Tuning a nanobody against a Shewanella STAS domain

The target, a STAS domain-containing protein from Shewanella: MAVQVERKANFLILTFSDELNIFTVREHWEVLMALRGEPVSQLLVDVSAVTDLDTAGIQLLAWFCHQLPVEESRQFLGGDNPVVSRLVTLFSPEAPSLAAWLGNQETQ

The starting nanobody: QVQLQESGGGLVQAGGSLRLSCAASGNIDDIIVTGWYRQAPGKERELVASIAINDRLTYADSVKGRFTISRDNAKNTVYLQMNSLKPEDTAVYYCAAARMGRGLPSVGRAEHYNYWGQGTQVTVSS

Here is the predicted structure of the unmutated complex.
């Protein structure tokens, strides 16, 4: 299933479900490309319902985080999803900014 | 500043029901998760249920099927309907809210919540 996009109040909300991997990144990418250049105040990315995540999925998230001009803040939900937390730990040395954004930092 | 006001606690017989309310006021525009925690004497606070801004729900395993969290956006109020109550549900119930921040917060970690109510006692007698 492609990423679900919602706008509520000042939030742009992206909800990923099911697979976020090499087999699905193109579908997600097409949705995310339509959002490029749109100004947003706050970005929320929910990965709580992701059941499969690989390097391609991680790289898609990192790419998108650098493409969107976010005025105030960015945050993820899903730190207690073991699919996500396990992979963030594995990729921390290779993508320090992504790891920091996805889960190596507590709330600041 | 965000203020959370709980109501609806009390004494109830086992098998009974209570509905807790958490009314939020103040600068609530950046709240992304509202939830209910509980703390029994001698125990740590534990997540009971949460509702996120994208309507994602989370429940503790011990309350699934018995408790329901819901939200009324017009009243800025979150509810916890508690059915089939058991003596082990006896605790102080706290409403908590988390605002936008950085990182990957977990709804089950109390340290990630910025605002807390004063708590309301729920006592379930056998």
């Amino acid at each position: 299933m492609a990423v679900q996009v919602e706008r509520k109040a000042n939030f742009l909300i992206l909800t990923f479900s099911d697979e976020l991997n090499i087999f699905t990144v193109r579908e997600h990418w097409e949705v995310l490309m339509a959002l490029r250049g749109e100004p947003v105040s706050q970005l929320l990315v929910d990965v709580s319902a992701v059941t499969d995540l690989d390097t391609a999925g991680i790289q898609l998230l990192a790419w998108f985080c650098h493409q969107l001009p976010v005025e105030e803040s960015r945050q993820f939900l899903g730190g207690d999803n073991p699919v996500v937390s396990r992979l963030v730990t594995l990729f921390s040395p290779e993508a320090p900014s992504l790891a920091a954004w996805l889960g190596n930092q507590e709330t600041q | 500043q965000v203020q959370l006001q709980e109501s609806g606690g009390g004494l109830v017989q086992a098998g009974g029901s209570l509905r807790l309310s958490c009314a939020a006021s103040g600068n609530i525009d950046d709240i992304i998760v509202t939830g209910w925690y509980r703390q029994a004497p001698g125990k740590e606070r534990e997540l009971v249920a949460s509702i996120a801004i994208n309507d994602r729900l989370t429940y503790a395993d011990s309350v699934k099927g018995r408790f329901t969290i819901s939200r009324d956006n017009a009243k800025n109020t979150v509810y916890l309907q508690m059915n089939s109550l058991k003596p082990e549900d006896t605790a102080v119930y706290y409403c908590a809210a988390a605002r936008m921040g950085r990182g990957l917060p977990s709804v089950g970690r109390a340290e990630h919540y910025n605002y807390w109510g004063q708590g309301t006692q729920v006592t379930v007698s056998s």

The site lies mainly on the target's strands. The nanobody's CDR1 rests on target F11 and L77, CDR2 meets K8, I13, T15, D46 and S48, and CDR3 extends from Q42, R74 and Q75 to the loop at D80. Numbering is sequential along each chain, without an antibody scheme, and every change is in the nanobody. All structures and effects here come from computer prediction, and none has been measured.

Step 1. D30Y, in CDR1, makes no real difference to the calculation. The aspartate only grazes target F11 and Q42, while the tyrosine lies against Q42 and hydrogen bonds to E72. The added contact brings no advantage, and the starting design remains the running best.

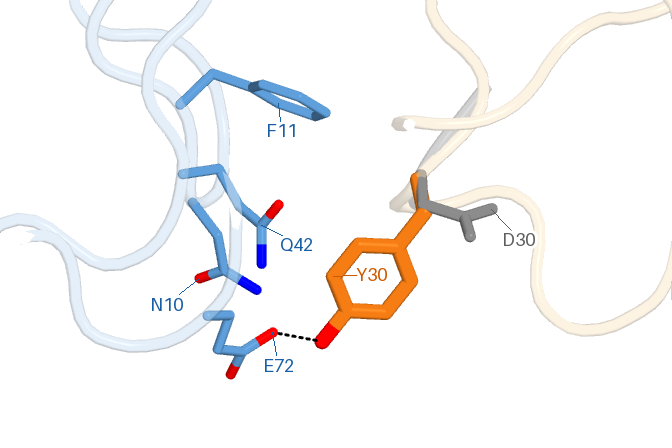
D30Y near target F11, Q42 and E72, with the old side chain gray, the new one orange and target residues blue. In every panel, a dashed line is a polar contact in that particular model; only those that persist from model to model count as bonds in the text.

Step 2. D29T in CDR1 and R56S in CDR2 come out about even and are dropped. Either residue at 29 just brushes target F11. Serine at 56 gives up arginine's salt bridge to target D46 and hydrogen bonds to S48, suggesting that the charge pair is dispensable.

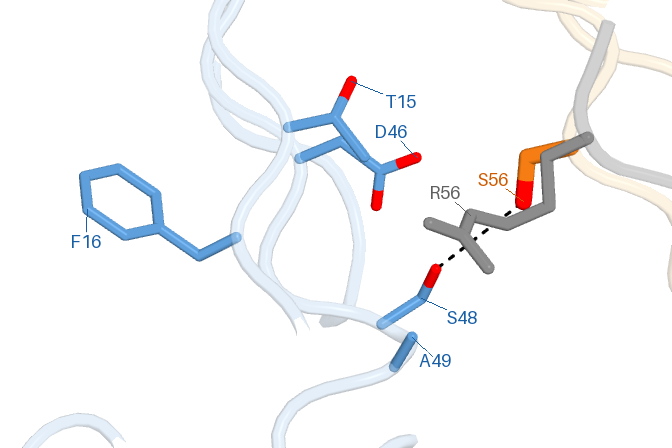
R56S beside target D46, S48 and A49.

Step 3. A52D with N54D, both in CDR2, is strongly disfavored by the calculation. Originally, A52 skims target L77 and N54 hydrogen bonds to target T15 and D46. The variant cannot be placed reliably. Extra negative charge near D46 may be responsible, though the changes are not separated.

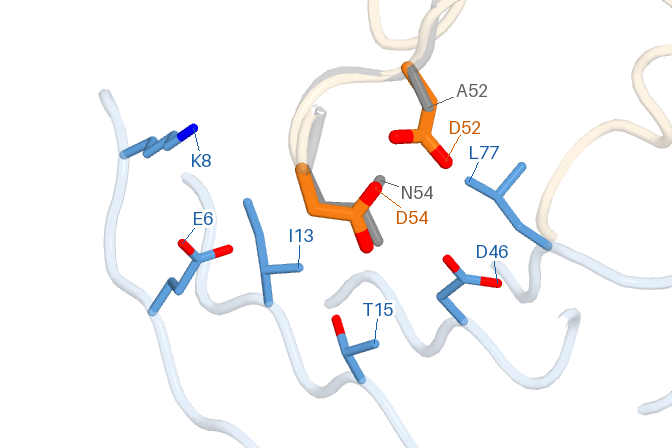
A52D and N54D overlaid on the earlier pose, near target T15, D46 and L77.

Step 4. N54K with D55S is also heavily disfavored, and no dependable pose emerges. The pair removes the asparagine that bonds to target T15 and D46, along with an aspartate that grazes K8. Lysine could in principle pair with D46, but may be too long for this spot.

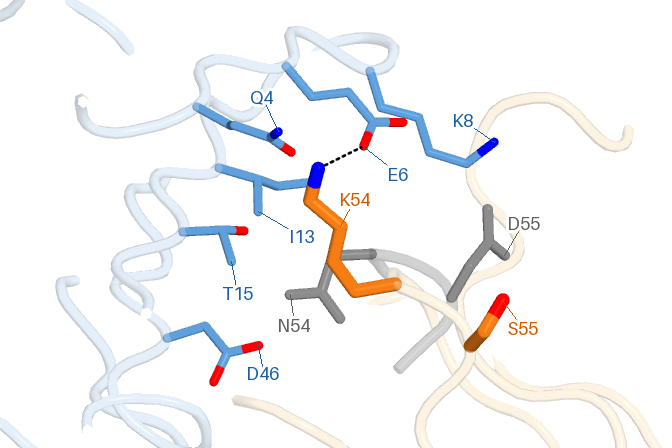
N54K and D55S near target K8, T15 and D46.

Step 5. R99S and L104I, in CDR3, leave the prediction essentially unchanged. Position 99 loses a faint touch on target Q75. Where leucine skims the target from F76 to G79, isoleucine settles against F76, G79, L98 and A99, but the pair earns no place in the running best.

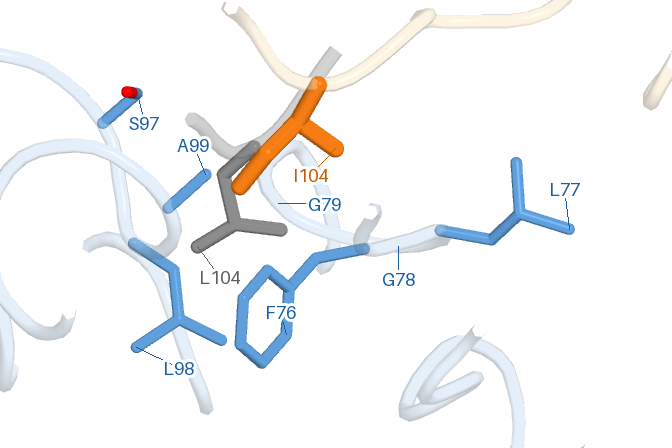
L104I among target F76, G79, L98 and A99.

Step 6. The calculation strongly disfavors N54K with L104F. Again the asparagine that bonds to target T15 and D46 is gone, and the pose is uncertain. N54K is shared with step 4, making it the likelier cause, so little can be concluded about phenylalanine at 104.

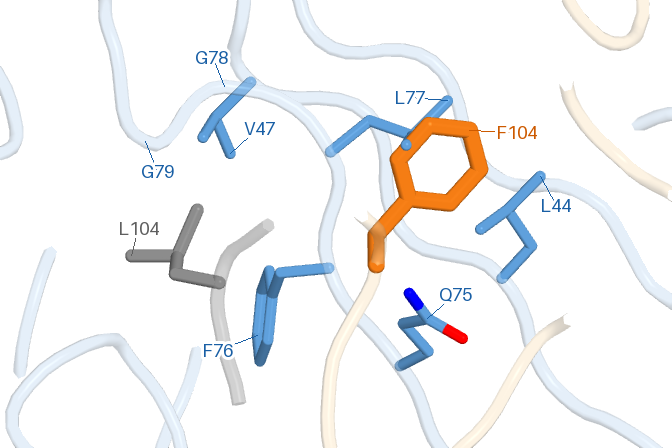
L104F overlaid on the earlier pose, near target F76, L77 and G79.

Step 7. D55Y alone is disfavored by the calculation and leaves the pose in doubt. The aspartate makes only slight contact with target K8, so the contacts do not explain the loss. It may help shape CDR2 or offset the lysine's charge.

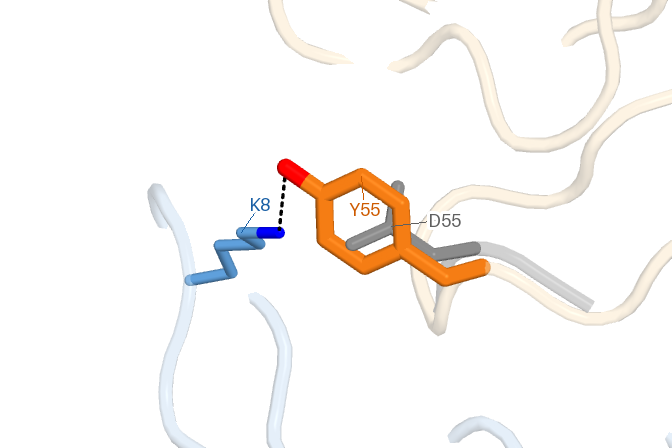
D55Y beside target K8.

Step 8. L104T with P105L is strongly favored by the calculation and becomes the running best. Both original residues only skim the target from F76 to G79. Now the threonine hydrogen bonds to the backbone of F76 and G79, while the new leucine rests on L77 and pairs its backbone with F76 and G78. Proline has no backbone NH, so replacing it plausibly lets CDR3 join the target's strand, although neither change is tested alone.

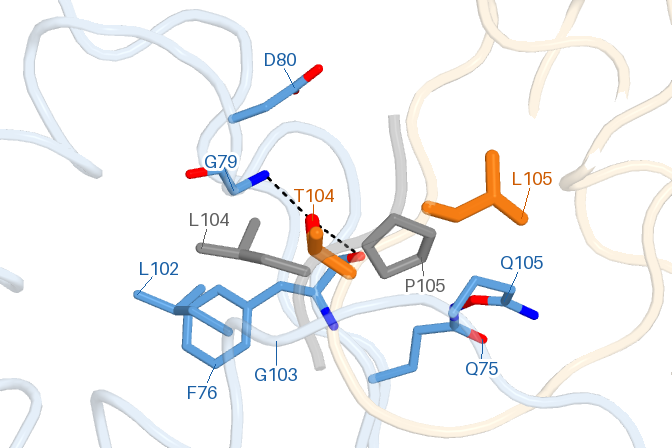
L104T and P105L along target F76, G79 and L102.

Step 9. R56Y is favored by the calculation and is carried forward. Arginine's salt bridge to target D46 and hydrogen bond to S48 give way to a ring lying on S48 and A49. These small residues probably offer a shallow surface that suits a flat side chain. CDR3 also adjusts, gaining bonds to the target and losing one to D80.

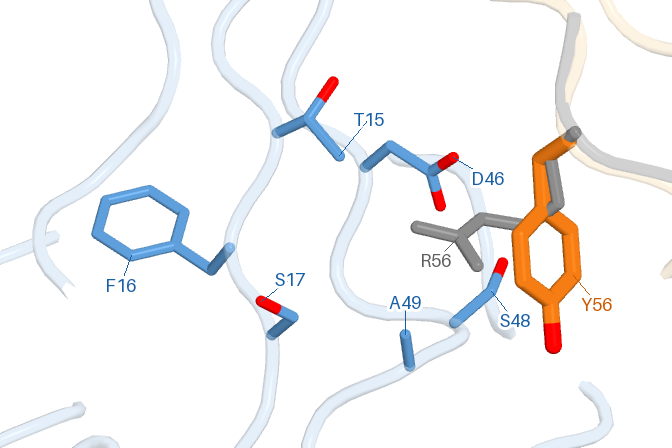
R56Y over target D46, S48 and A49.

Step 10. D29P is neither favored nor disfavored, so the running best stands. Proline, like aspartate, hardly reaches target F11, consistent with a position on the fringe of the interface.

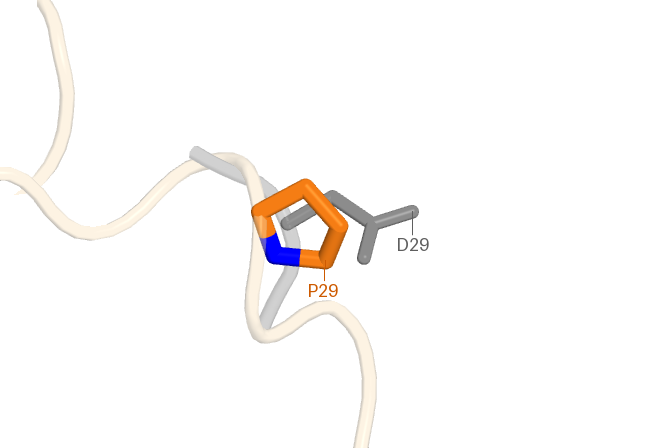
D29P, with no target residue close enough to be drawn.

Step 11. With N54H, the result is about level and asparagine stays. Histidine loses the hydrogen bond to target T15, keeps one to D46 and leans on I13. A compact, largely neutral hydrogen bond donor appears to be what this position accommodates.

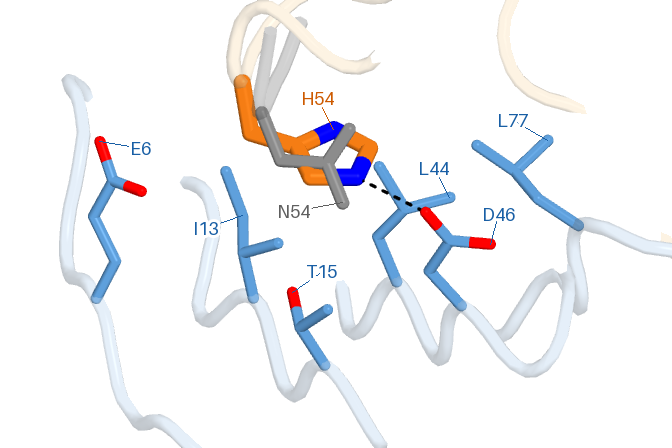
N54H among target I13, T15 and D46.

Step 12. T104F with S106H has no clear effect and is set aside. Phenylalanine trades threonine's hydrogen bonds for nonpolar contact that includes target V47, F76 and V84. Histidine stays on G79, as serine did, bonds to its backbone and reaches D80. The nanobody's L105 loses its backbone bond to target G78, which may offset these additions.

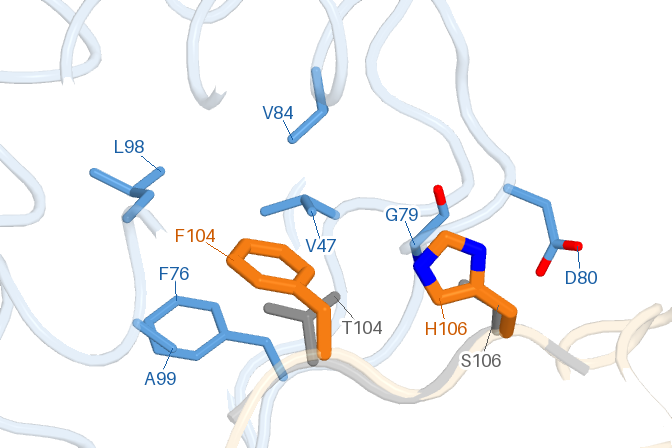
T104F and S106H near target V47, F76, G79, D80 and V84.

Step 13. The calculation favors T104L with V107Y, giving a new running best. The restored leucine exchanges threonine's hydrogen bonds for packing against target F76, G78, G79 and L102. Tyrosine keeps valine's backbone bond to D80, lies against S48, L77 and D80, and hydrogen bonds to S48. Its reach seems to link two parts of the site, but either change could contribute.

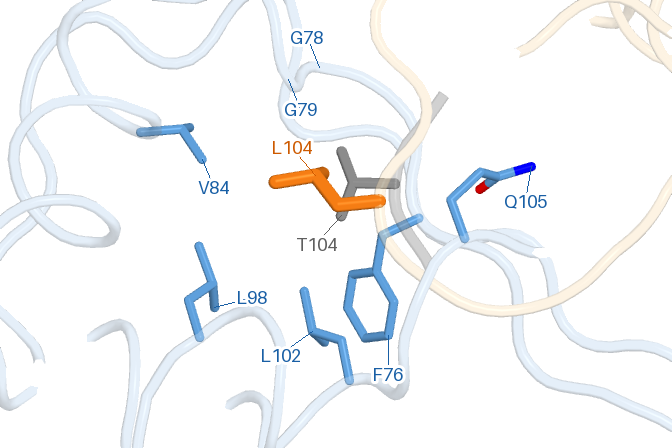
T104L among target F76, G78, G79 and L102.

Step 14. R102S and H112D, in CDR3, barely move the prediction and are not kept. Serine retains arginine's backbone bond to target Q75 but loses S73 and E106, and aspartate lets go of histidine's contact with target Q105. Neither original side chain looks essential.

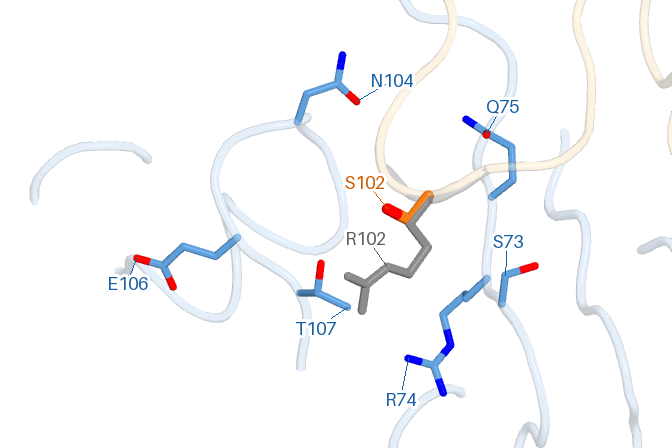
R102S beside target S73, Q75 and E106.

Step 15. I53V with S106N is another tie, leaving the running best in place. Valine preserves the backbone bond to target K8 but gives up isoleucine's contact with F11. Asparagine adds D80 to serine's contact with G79. Both positions seem to tolerate modest variation.

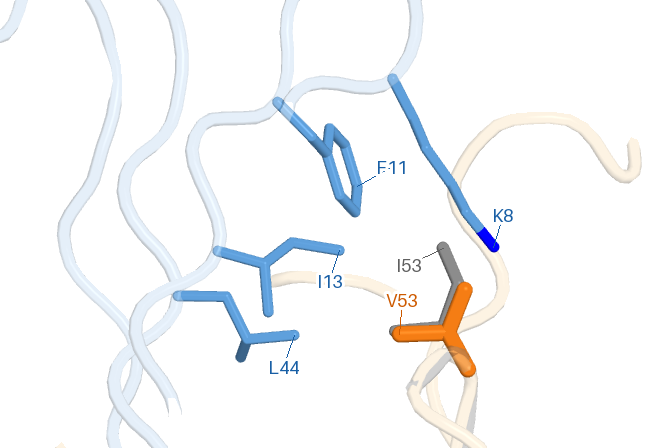
I53V near target K8, F11 and I13.

Step 16. The calculation is indifferent to M100F with L104I, and both are dropped. Phenylalanine covers methionine's patch of target F11, Q42, R74 and Q75, and extends to L43 and S73. Isoleucine packs where leucine did. Alternative hydrophobic shapes apparently serve about equally well here.

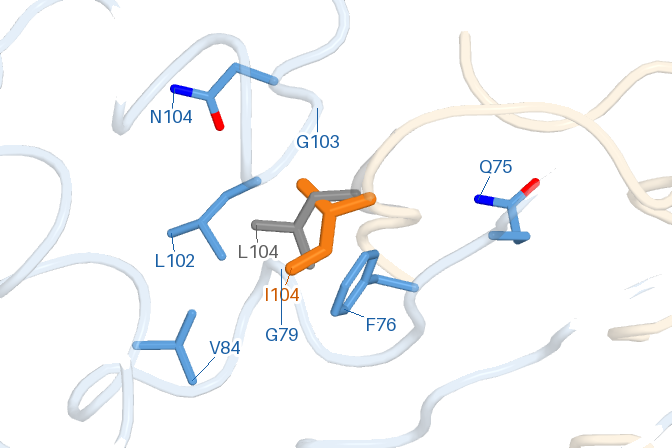
L104I among target F76, G79 and L102.

Step 17. Y56W with G108F gives no appreciable change and goes no further. Tryptophan covers target S48 and A49 just as tyrosine does. Phenylalanine keeps glycine's backbone bond to target D80 and adds packing there, but the nanobody's Y107 loses its packing on S48 and D80, perhaps cancelling any benefit.

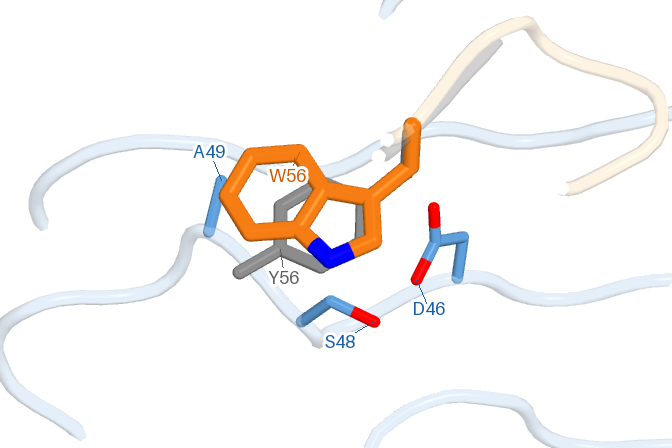
Y56W over target D46, S48 and A49.

Step 18. L104S is disfavored by the calculation. Serine makes new hydrogen bonds, including one to the backbone of target G79, but of leucine's packing partners it keeps only target L102. Next door, the nanobody's L105 loses its backbone bonds to G78 and G79. Serine is probably too small to seat this stretch as threonine and the larger hydrophobic residues can.

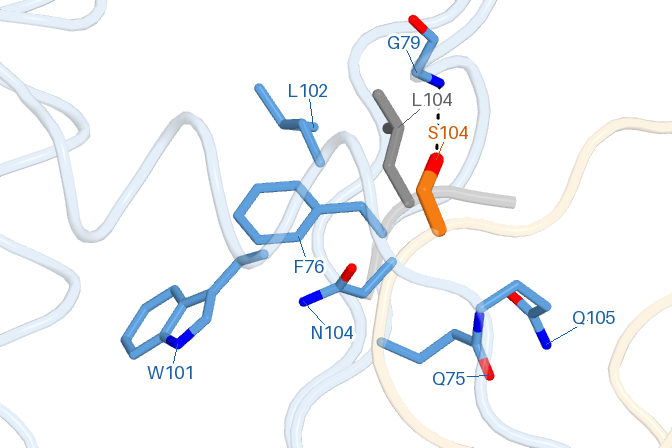
L104S near target F76, G79, W101 and L102.

Step 19. Y107T with H112L is disfavored as well. Threonine hydrogen bonds to target D80 but loses tyrosine's hold on S48 and L77, while leucine keeps histidine's contact with target Q105. The missing ring is the likelier explanation, though the changes are tested only together.

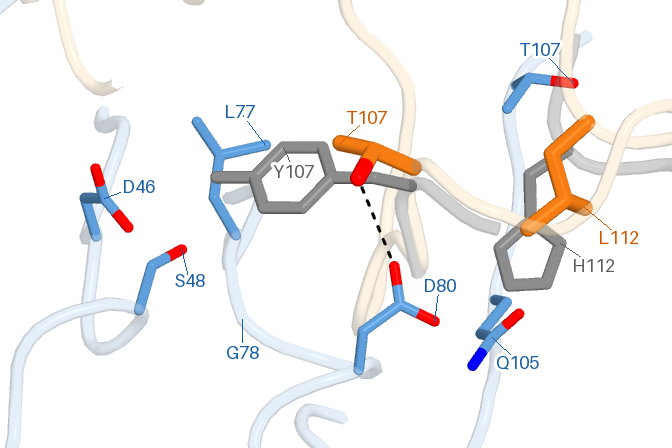
Y107T and H112L near target S48, L77, D80 and Q105.

The best design overall comes from step 13 and carries R56Y, P105L and V107Y, with position 104 back at leucine. It is strongly favored over the start, and its interface is predicted with confidence.

Its sequence: QVQLQESGGGLVQAGGSLRLSCAASGNIDDIIVTGWYRQAPGKERELVASIAINDYLTYADSVKGRFTISRDNAKNTVYLQMNSLKPEDTAVYYCAAARMGRGLLSYGRAEHYNYWGQGTQVTVSS

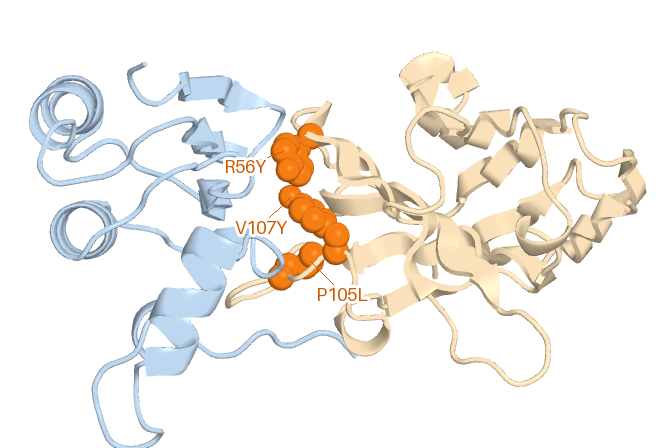
The whole final complex, with the target pale blue, the nanobody pale orange and side chains that differ from the start as orange spheres.

For this target, the predictions favor a CDR3 that runs its backbone along target R74 to D80. Within that loop, they favor leucine at 105 over target L77, a hydrophobic residue such as leucine or isoleucine at 104 against F76 and L102, and tyrosine at 107 spanning S48, L77 and D80. The evidence for 105 and 107 comes from paired changes. Nanobody I32 and M100 cover target F11 and Q75, with phenylalanine apparently tolerated at 100.

In CDR2, the predictions favor an aromatic ring at 56 over target S48 and A49, and asparagine or histidine at 54 to bond with target D46. They argue against serine at 104, tyrosine at 55 and, judging from paired changes, proline at 105, threonine at 107 and lysine or aspartate at 54. The changes tried at the fringe positions 29 and 30 bring no predicted benefit.